The target is a putative pre-16S rRNA nuclease from Planctomycetota.

Target sequence: MRYLGIDYGLRRLGLALCDAQETIVSPLCRLSLGRGGSKEVLARLREIIEDNQVEALVVGLPLNMDDSEGEQARRARRFARELSRASGKPVHLQDERLSSMAADDKLSRSGLSRKKRRQRRDMLAACDILEEFLRRDGRS

Starting nanobody, numbered sequentially along the chain: QVQLQESGGGLVQAGGSLRLSCAASGNISSIYYMGWYRQAPGKEREFVAGIAGGGTSYADSVKGRFTISRDNAKNTVYLQMNSLKPEDTAVYYCAAYVDLGLYEYWGQGTQVTVSS

The two are predicted to dock like this:
């Protein structure tokens, strides 16, 4: 199944995509959230979903370390529901508490500028979210 | 828990129509997405059509020929399949997703066979 992985942040989304065989996960792009909330980004995501033949989505869920949900986790959950309704596609939540460490490590070795590292970080975090989701058998 | 019952499959001539039904029962209040998927012999299961709230989506191969709809009073999702082709031959599965994909429920599947 072709999945789109999303690192949902306060101001930005990092996007990643897998192939239909779920063997390769690649960074895709970064989107900015506007002052008006999710409306503009949902429209942009519908275009990306269509252009890339996305069949389902995975949104990171930033739980607190004690498994409780903070404000950002509640926002991610609300966004996931809106995204499913806007796209007609299934949306999954993925616990992301450990995934971001790998992205930072990769970027510190890359030689990219600080600005370029930030852009790649969001996309690489989305890759880590999607890779962790594909490794877990909670889809069946 | 959620149970799904598919119906409406069968044998049909190319160019014909079928309507599949998927009735959901059990703890249905938490279902946020329902969809149709299909699997031809020797192929991977593929997406056909989905519905979540007021939003619908279709695979490119079925756009304009298939229509997904929902009757909330009956907790039933329909797939109207028009202008059927031999390549539409597959087992068609209904799926329901609960708690933003934490739980997936699947029907047993219904065979659709399109003869030329």
């Amino acid at each position: 199944m072709r999945y789109l992985g999303i690192d949902y942040g306060l101001r930005r989304l990092g996007l990643a995509l897998c192939d239909a065989q779920e063997t390769i996960v690649s960074p895709l792009c970064r989107l900015s959230l506007g002052r008006g909330g999710s409306k503009e980004v949902l429209a942009r995501l519908r275009e990306i979903i269509e252009d890339n033949q996305v069949e389902a989505l995975v949104v990171g869920l930033p739980l607190n370390m004690d498994d409780s949900e903070g404000e950002q986790a509640r926002r991610a959950r609300r966004f996931a529901r809106e995204l499913s309704r806007a796209s007609g596609k299934p949306v999954h939540l993925q616990d992301e508490r450990l995934s971001s460490m790998a992205a930072d490590d990769k970027l510190s070795r890359s030689g990219l500028s600080r600005k370029k590292r930030r852009q790649r970080r969001d996309m690489l975090a989305a890759c880590d979210i999607l890779e962790e989701f594909l490794r877990r058998d909670g889809r069946s | 828990q959620v149970q799904l019952q598919e119906s409406g499959g069968g044998l049909v001539q190319a160019g014909g129509s079928l309507r599949l039904s998927c009735a959901a029962s059990g703890n249905i209040s938490s279902i946020y997405y329902m969809g149709w998927y299909r699997q031809a012999p020797g192929k991977e299961r593929e997406f056909v059509a989905g519905i979540a709230g007021g939003g619908t989506s279709y695979a490119d191969s079925v756009k304009g020929r298939f229509t997904i709809s929902r009757d909330n009073a009956k907790n039933t999702v329909y797939l109207q399949m028009n202008s059927l082709k031999p390549e539409d031959t597959a087992v068609y599965y209904c799926a329901a997703y609960v708690d933003l994909g934490l739980y997936e429920y699947w029907g047993q599947g219904t065979q659709v066979t399109v003869s030329s």

All structures and binding effects described here come from computation, and none has been measured.

## Candidate 1: I51L/Y97F/L100K

With I51L/Y97F/L100K, predicted affinity decreases sharply, and the starting design remains the reference. In that design, binder I51 in CDR2 only grazes target G88, while Y97 in CDR3 packs against target P90 and H92. Binder L100 lies against target R77, A80, R81 and L93 and forms a backbone hydrogen bond with L93. The candidate has no reliable pose, so its contacts are unknown. A lysine beside two arginines could be repelled, although the other changes may contribute.

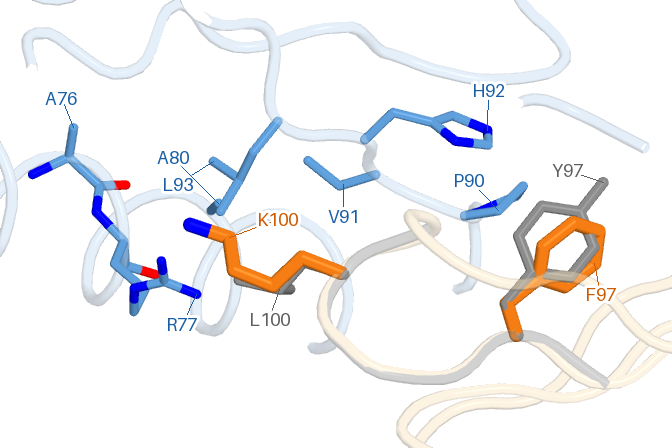
L100K and Y97F are overlaid on the reference pose near target R77, P90, H92 and L93, with old side chains gray, new ones orange and target residues blue. Each close-up shows one of several predicted models, with close polar atoms joined by dashes; a bond that most other predictions lack is treated as absent in the text.

## Candidate 2: Y32H/I51N/T56L

Y32H/I51N/T56L comes out ahead in the prediction and becomes the reference. In CDR1, binder Y32 packs against target S84 and P90 and hydrogen-bonds to the V91 backbone. The smaller H32 keeps that bond and packs against V91 itself. Binder positions 51 and 56 remain marginal, near target G88 and S87/G88 respectively.

Elsewhere, binder L100 gains packing and G101 a backbone hydrogen bond with target V91, while binder E104 settles against target H92. Binder Y33, G55 and L100 lose their packing on target G88, bond to R85 and packing on A80, respectively. A closer fit along the target's V91–L93 strand may explain the gain, but no single change can be credited.

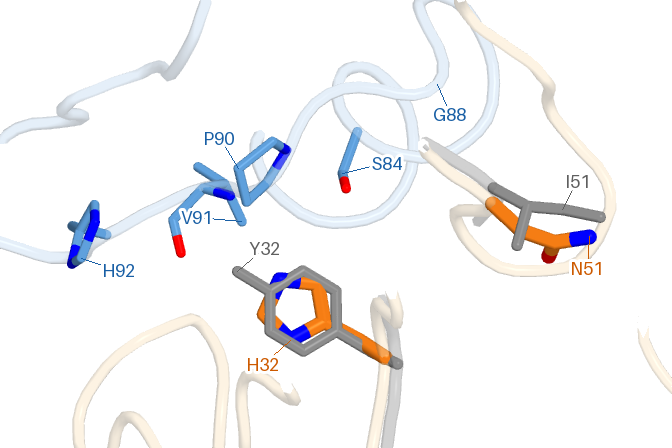
Y32H and I51N are shown with target S84, G88, P90, V91 and H92.

## Candidate 3: G55N/S57T

The predicted effect of G55N/S57T is strongly negative, and no dependable pose emerges. In the reference, binder G55 brushes target R85 and G88, and binder S57 hydrogen-bonds to the G88 backbone while packing against G88 and K89. Threonine retains a hydroxyl but adds a branch, and asparagine restricts a backbone that glycine leaves flexible. Either could disturb the close approach of CDR2.

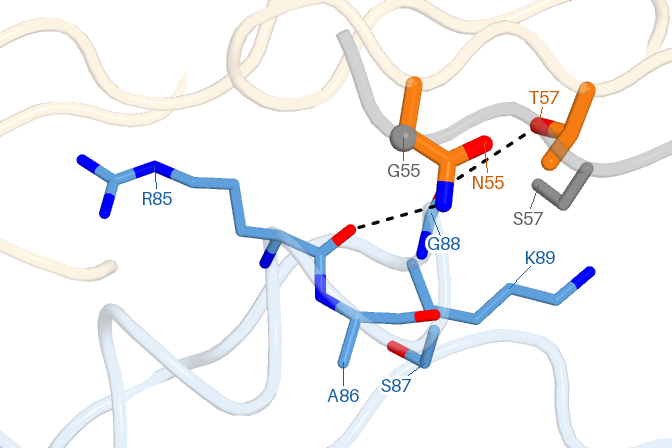
S57T and G55N appear beside target residues R85 to K89.

## Candidate 4: S57N/Y97V/L100R

S57N/Y97V/L100R underperforms badly in silico, with no trustworthy placement on the target. The changes replace the binder serine that bonds to target G88, shrink the ring lying on target P90 and H92, and put a positive charge near target R77 and R81. Lost packing and charge repulsion are both plausible causes.

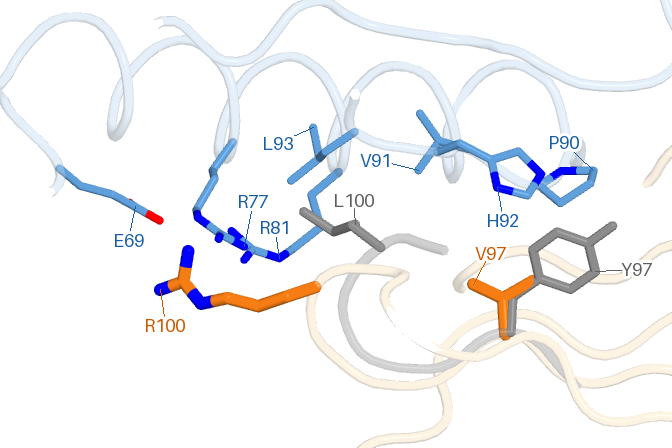
L100R and Y97V are superimposed on the reference pose, with target R77, R81, P90 and H92 among the residues drawn.

## Candidate 5: A52M/L56G/E104D

A52M/L56G/E104D falls far behind in the prediction, and its binding mode is unresolved. Binder A52 fits against target S84 and G88, where methionine may be too long. E104D shortens a side chain that rests on target H92, and L56G removes one that has little contact with the target. Their contributions cannot be separated.

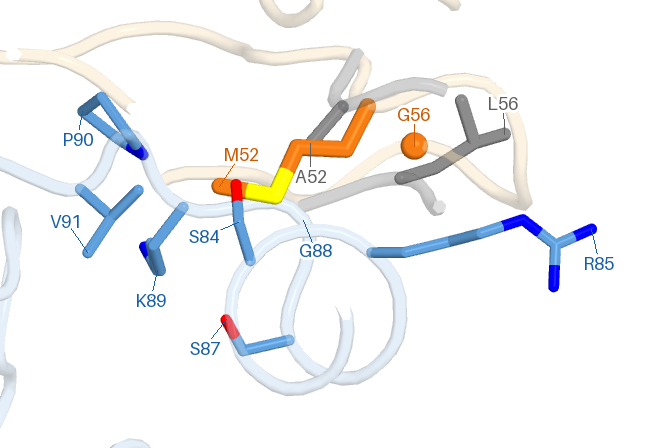
A52M and L56G are placed on the reference pose near target S84, S87 and G88.

## Candidate 6: G55N/L56V/L100A

For G55N/L56V/L100A, predicted affinity drops steeply and no credible pose remains. Alanine would give up most of the packing of binder L100 against target R77, R81, V91 and L93, with no new interaction in exchange. G55N also recurs from candidate 3, so the loss could equally originate in CDR2, where L56V adds a branched neighbor.

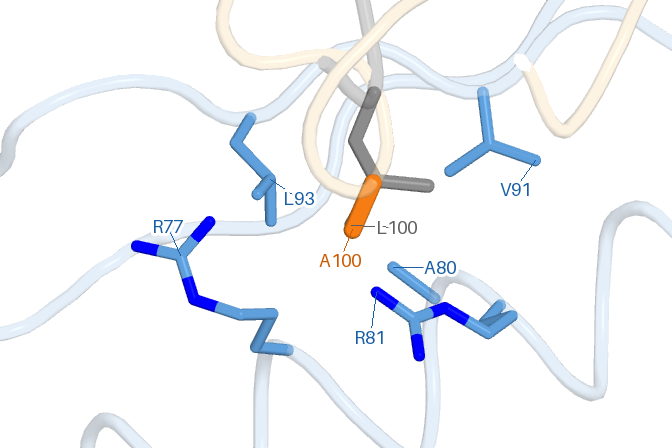
L100A is shown among target R77, A80, R81, V91 and L93.

## Candidate 7: H32Y/Y33T

H32Y/Y33T has a large negative predicted effect and yields no reliable complex. The first change restores the starting residue, which could also bond to the target V91 backbone. The second removes the binder ring that covers target K89 and P90. Because the starting design accommodates Y32, losing that ring is the likelier cause.

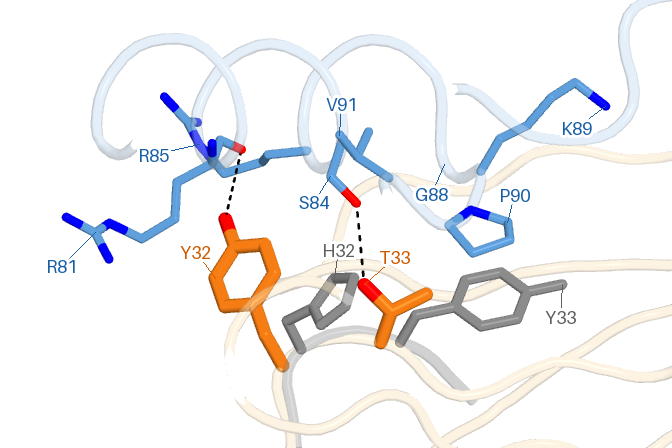
H32Y and Y33T are drawn with target S84, K89, P90 and V91.

## Candidate 8: H32Y/Y97R

H32Y/Y97R comes out well behind in the prediction, without a settled pose. The reversion at binder position 32 now accompanies loss of the ring that packs on target P90 and H92. A flexible, charged arginine is probably a poor substitute for that flat surface, though the reversion may carry its own cost.

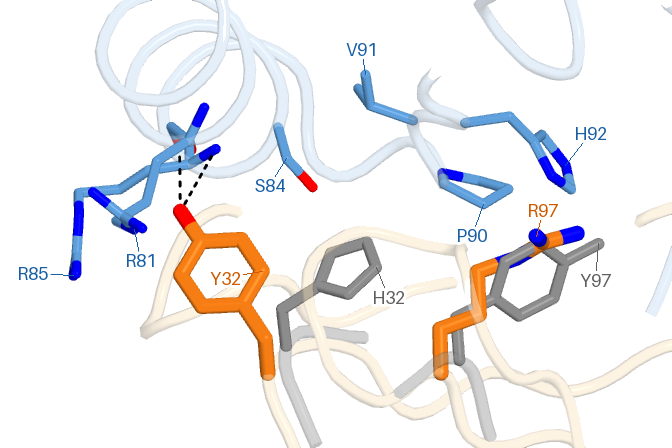
H32Y and Y97R are seen alongside target S84, P90, V91 and H92.

## Candidate 9: Y33T/L56T

With Y33T/L56T, the design greatly underperforms the reference in silico and cannot be placed with confidence. L56T restores a starting residue at the margin of the interface, near target S87 and G88. As in candidate 7, Y33T is paired with a reversion, strengthening the inference that threonine is too small to cover target K89 and P90.

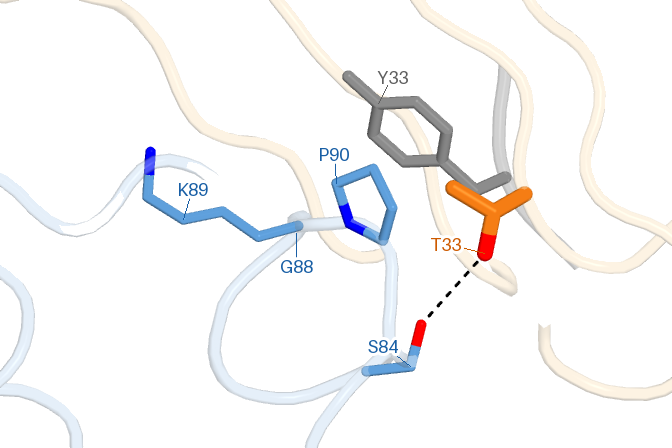
Y33T is shown near target S84, G88, K89 and P90.

## Candidate 10: Y33N/Y97R/L100N

Y33N/Y97R/L100N brings a large decrease in predicted affinity, and the pose becomes uncertain. Both binder tyrosines that contact target P90 are replaced, along with the leucine against target V91 and L93. Exchanging so much packing surface for polar groups probably leaves too little to anchor the nanobody.

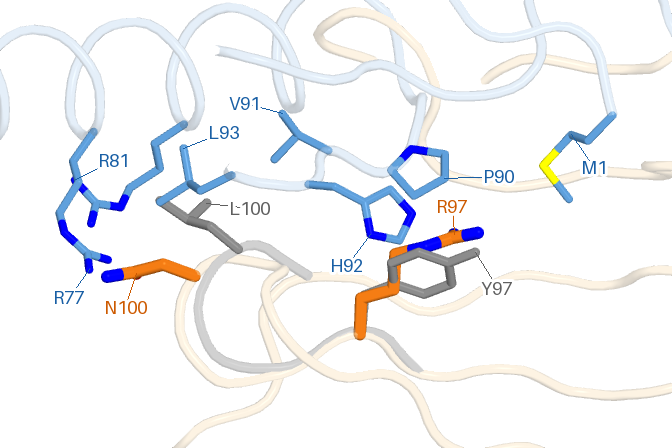
L100N and Y97R are overlaid on the reference pose beside target R77, R81, P90, H92 and L93.

## Candidate 11: G53N/G55A

The predicted effect of G53N/G55A is heavily negative, with no convincing pose. Binder G53 only skims target R85, and G55 skims R85 and G88, so lost contacts do not explain the result. The glycines may instead permit a CDR2 turn, or a close approach to the target, that side chains obstruct.

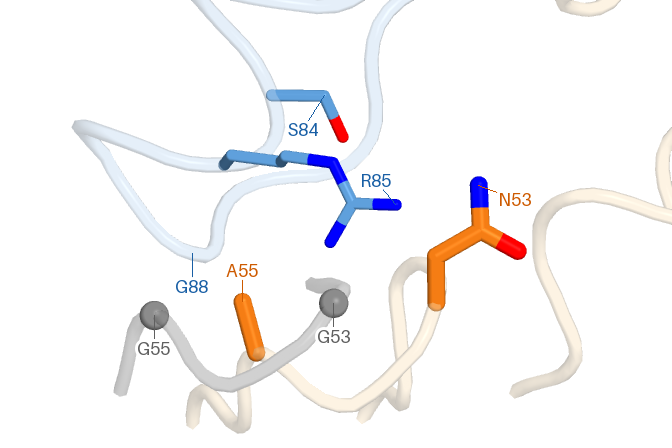
G55A and G53N appear with target S84, R85 and G88.

## Candidate 12: L100D/G101S

With L100D/G101S, predicted affinity increases, and both changes are carried into the new reference. Binder D100 trades the leucine's packing and its backbone bond with target L93 for a salt bridge to target R77. Binder S101 retains the backbone hydrogen bond to target H92 but not the one to V91.

Binder L102 now packs on target F133, and framework E44 hydrogen-bonds to target Q21. Binder A52, S57 and E104 lose their packing on target S84, K89 and H92, respectively. An acid suits the arginine-bearing helix, consistent with the setbacks of candidates carrying K100 or R100. However, the gain belongs to the pair of changes and may partly reflect the rearranged contacts.

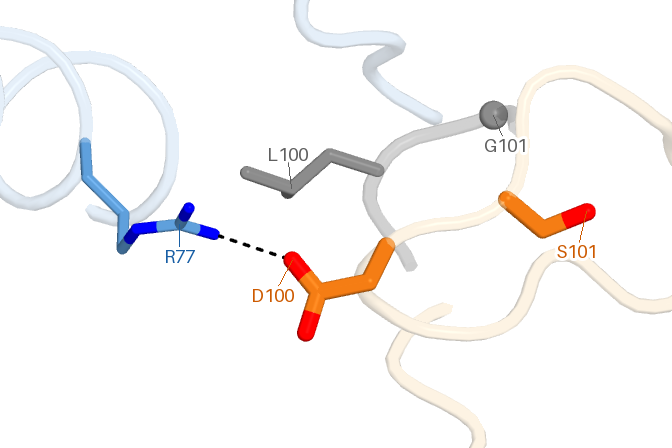
L100D and G101S are shown with target R77, with the previous binder laid onto the new pose.

## Candidate 13: Y97W/E104D

Y97W/E104D ends up far behind the reference in the prediction. Binder W97 keeps the packing on target P90 and H92, reaches M1 and adds a hydrogen bond to H92. Binder position 104 stays peripheral, with aspartate just reaching target Y3 and R139. Framework Y37 and F47 gain packing on target M1 and K89, respectively.

Binder H32, however, loses its bond and packing with target V91 and bonds to S84 instead. The larger ring may shift the nanobody off this strand contact, although E104D could contribute. Added contacts do not necessarily make a better interface.

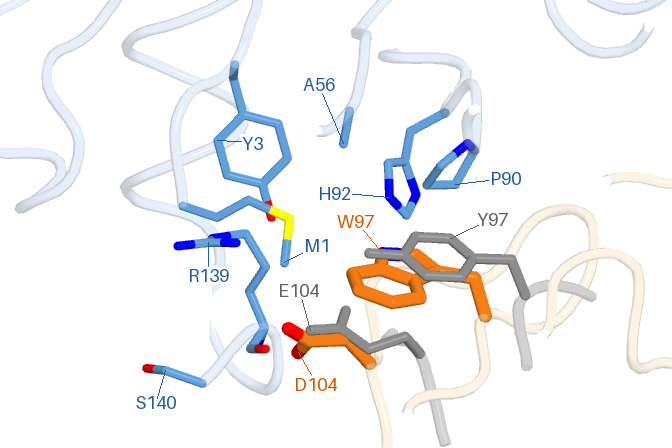
Y97W and E104D are drawn with target M1, Y3, P90, H92 and R139.

## Candidate 14: L56W/Y97W

L56W/Y97W underperforms by a wide margin in silico and has no dependable pose. Tryptophan again replaces the binder tyrosine on target P90 and H92, now with a second bulky ring near target S87 and G88. W97 still allows a pose in candidate 13, so W56 may add further strain.

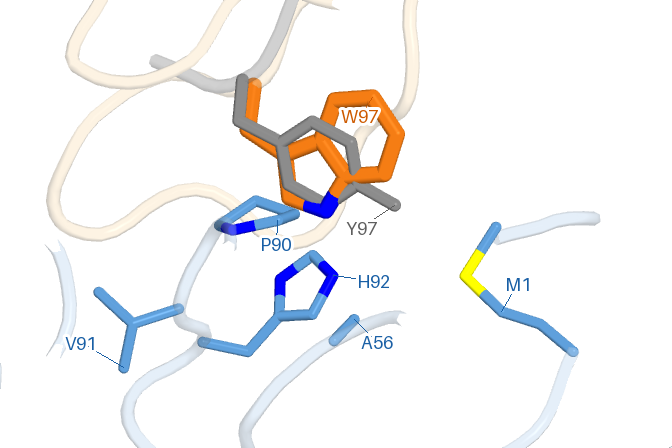
Y97W is superimposed on the reference pose near target M1, A56, P90 and H92.

## Candidate 15: Y33I/L102N

Y33I/L102N lowers predicted affinity substantially, leaving the binding mode undefined. In the reference, binder L102 packs against target F133 and R136, and its backbone hydrogen-bonds to R136. Asparagine could keep a backbone bond but is poorly suited to the nonpolar contact. Isoleucine at binder position 33 is hydrophobic yet lacks the flat face that tyrosine offers target K89 and P90.

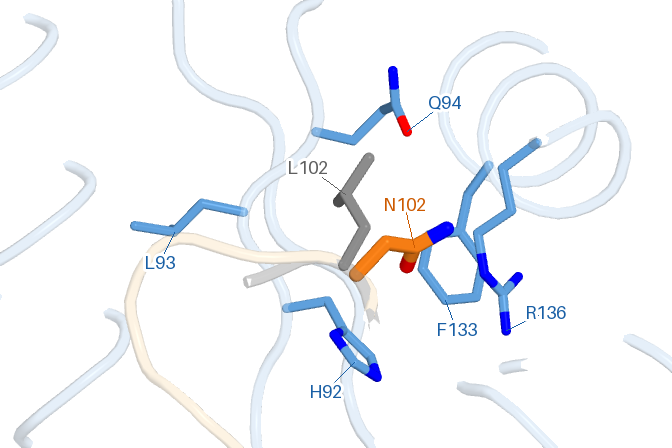
L102N is placed on the reference pose beside target H92, L93, Q94, F133 and R136.

## Candidate 16: Y33F/D100K/S101L

For Y33F/D100K/S101L, the predicted effect is markedly negative. Binder F33 still packs on target K89 and P90, suggesting that the ring suffices for this contact. Binder K100 loses the salt bridge to target R77 and finds no stable partner, while L101 packs on target L93 but gives up the backbone bond to H92.

Binder H32 again leaves target V91 for S84, and binder S57 loses its bond to target G88. New framework contacts, Y37 with target M1 and F47 with target E55, do not compensate. The charge reversal is a plausible cause, though it is not isolated.

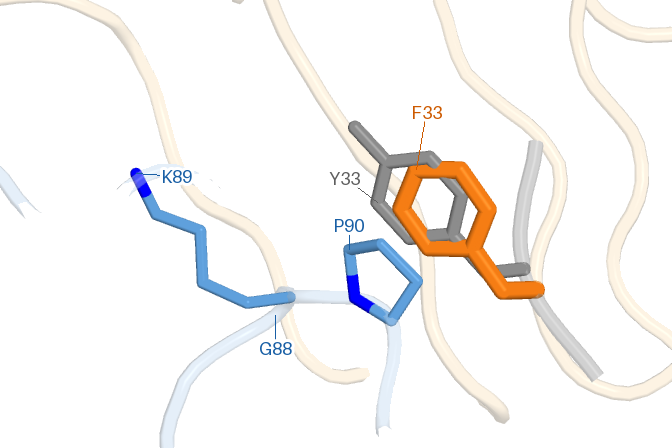
Y33F is shown with target G88, K89 and P90.

## Candidate 17: G55Q/D99L/S101T

G55Q/D99L/S101T trails far behind in the prediction, and no reliable pose is found. Binder G55, close to target R85 and G88, again acquires a side chain. Binder D99 has no persistent target contact but might help shape CDR3, and threonine adds a branch where binder S101 bonds to target H92. The contacts do not identify a cause.

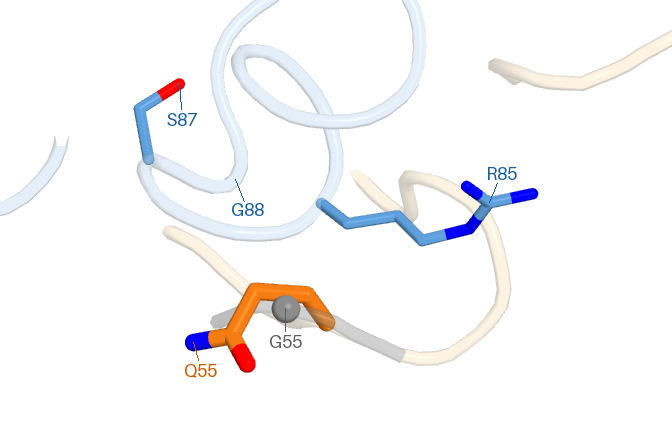
G55Q appears beside target R85, S87 and G88.

## Candidate 18: S57D/D99K/E104A

With S57D/D99K/E104A, predicted affinity decreases greatly and the pose is indeterminate. Aspartate at binder position 57 normally cannot donate the side-chain hydrogen bond that serine can offer the target G88 backbone. D99K and E104A alter residues with little direct contact, but they make CDR3 more positive near a target surface rich in arginine, which may also be unfavorable.

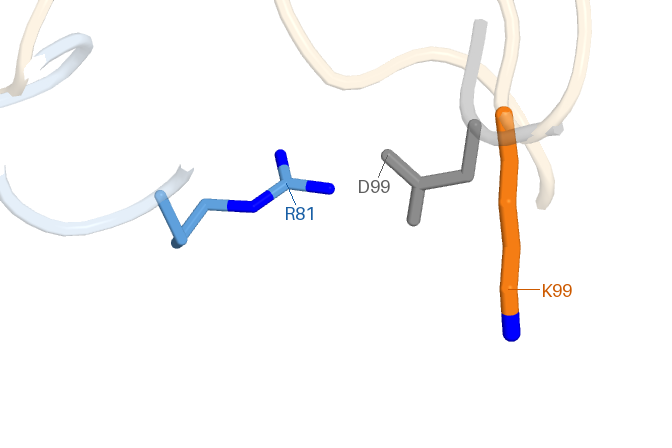
D99K is overlaid on the reference pose near target R81.

## Final design and target preferences

The best design is candidate 12, which carries Y32H/I51N/T56L/L100D/G101S. It far outperforms the starting nanobody in silico, and its predicted interface is of moderate confidence.

Final sequence: QVQLQESGGGLVQAGGSLRLSCAASGNISSIHYMGWYRQAPGKEREFVAGNAGGGLSYADSVKGRFTISRDNAKNTVYLQMNSLKPEDTAVYYCAAYVDDSLYEYWGQGTQVTVSS

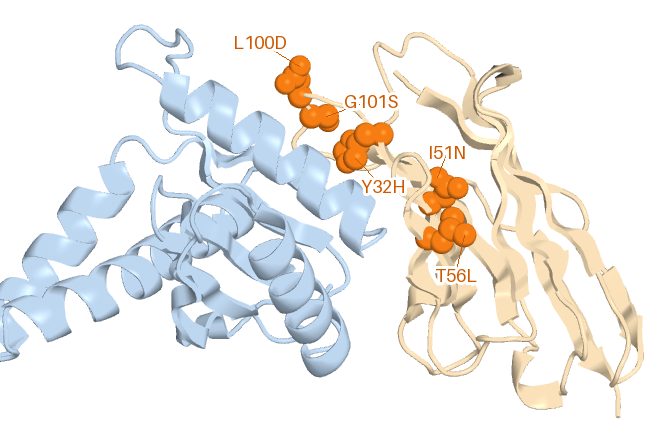
The complete final complex shows the target in pale blue, the binder in pale orange and the side chains that differ from the start as orange spheres.

The predictions favor a binder centered on the target's G88–H92 segment. Aromatic rings at binder positions 33 and 97 cover target K89, P90 and H92, with tyrosine the best-supported choice at both. Histidine at binder position 32 bonds to the target V91 backbone and packs against V91 and R81. In CDR2, small residues are favored: A52 and S57 against target G88, with the serine supplying a hydrogen bond, and glycines at 53 and 55.

In CDR3, the predictions favor aspartate at 100 opposite target R77, paired with serine at 101, whose backbone bonds to target H92. Leucine at 102 provides a nonpolar contact with target F133 and R136. Around this core, binder Y103, W106, F47 and E44 contact target D137, M1, E55 and Q21, respectively, although none is varied here.

Disfavored designs add positive charge at binder positions 99 or 100, remove either central ring, enlarge position 97 to tryptophan or add bulk to the small CDR2 residues. Every candidate combines several changes, so these preferences are inferences from patterns across the predictions.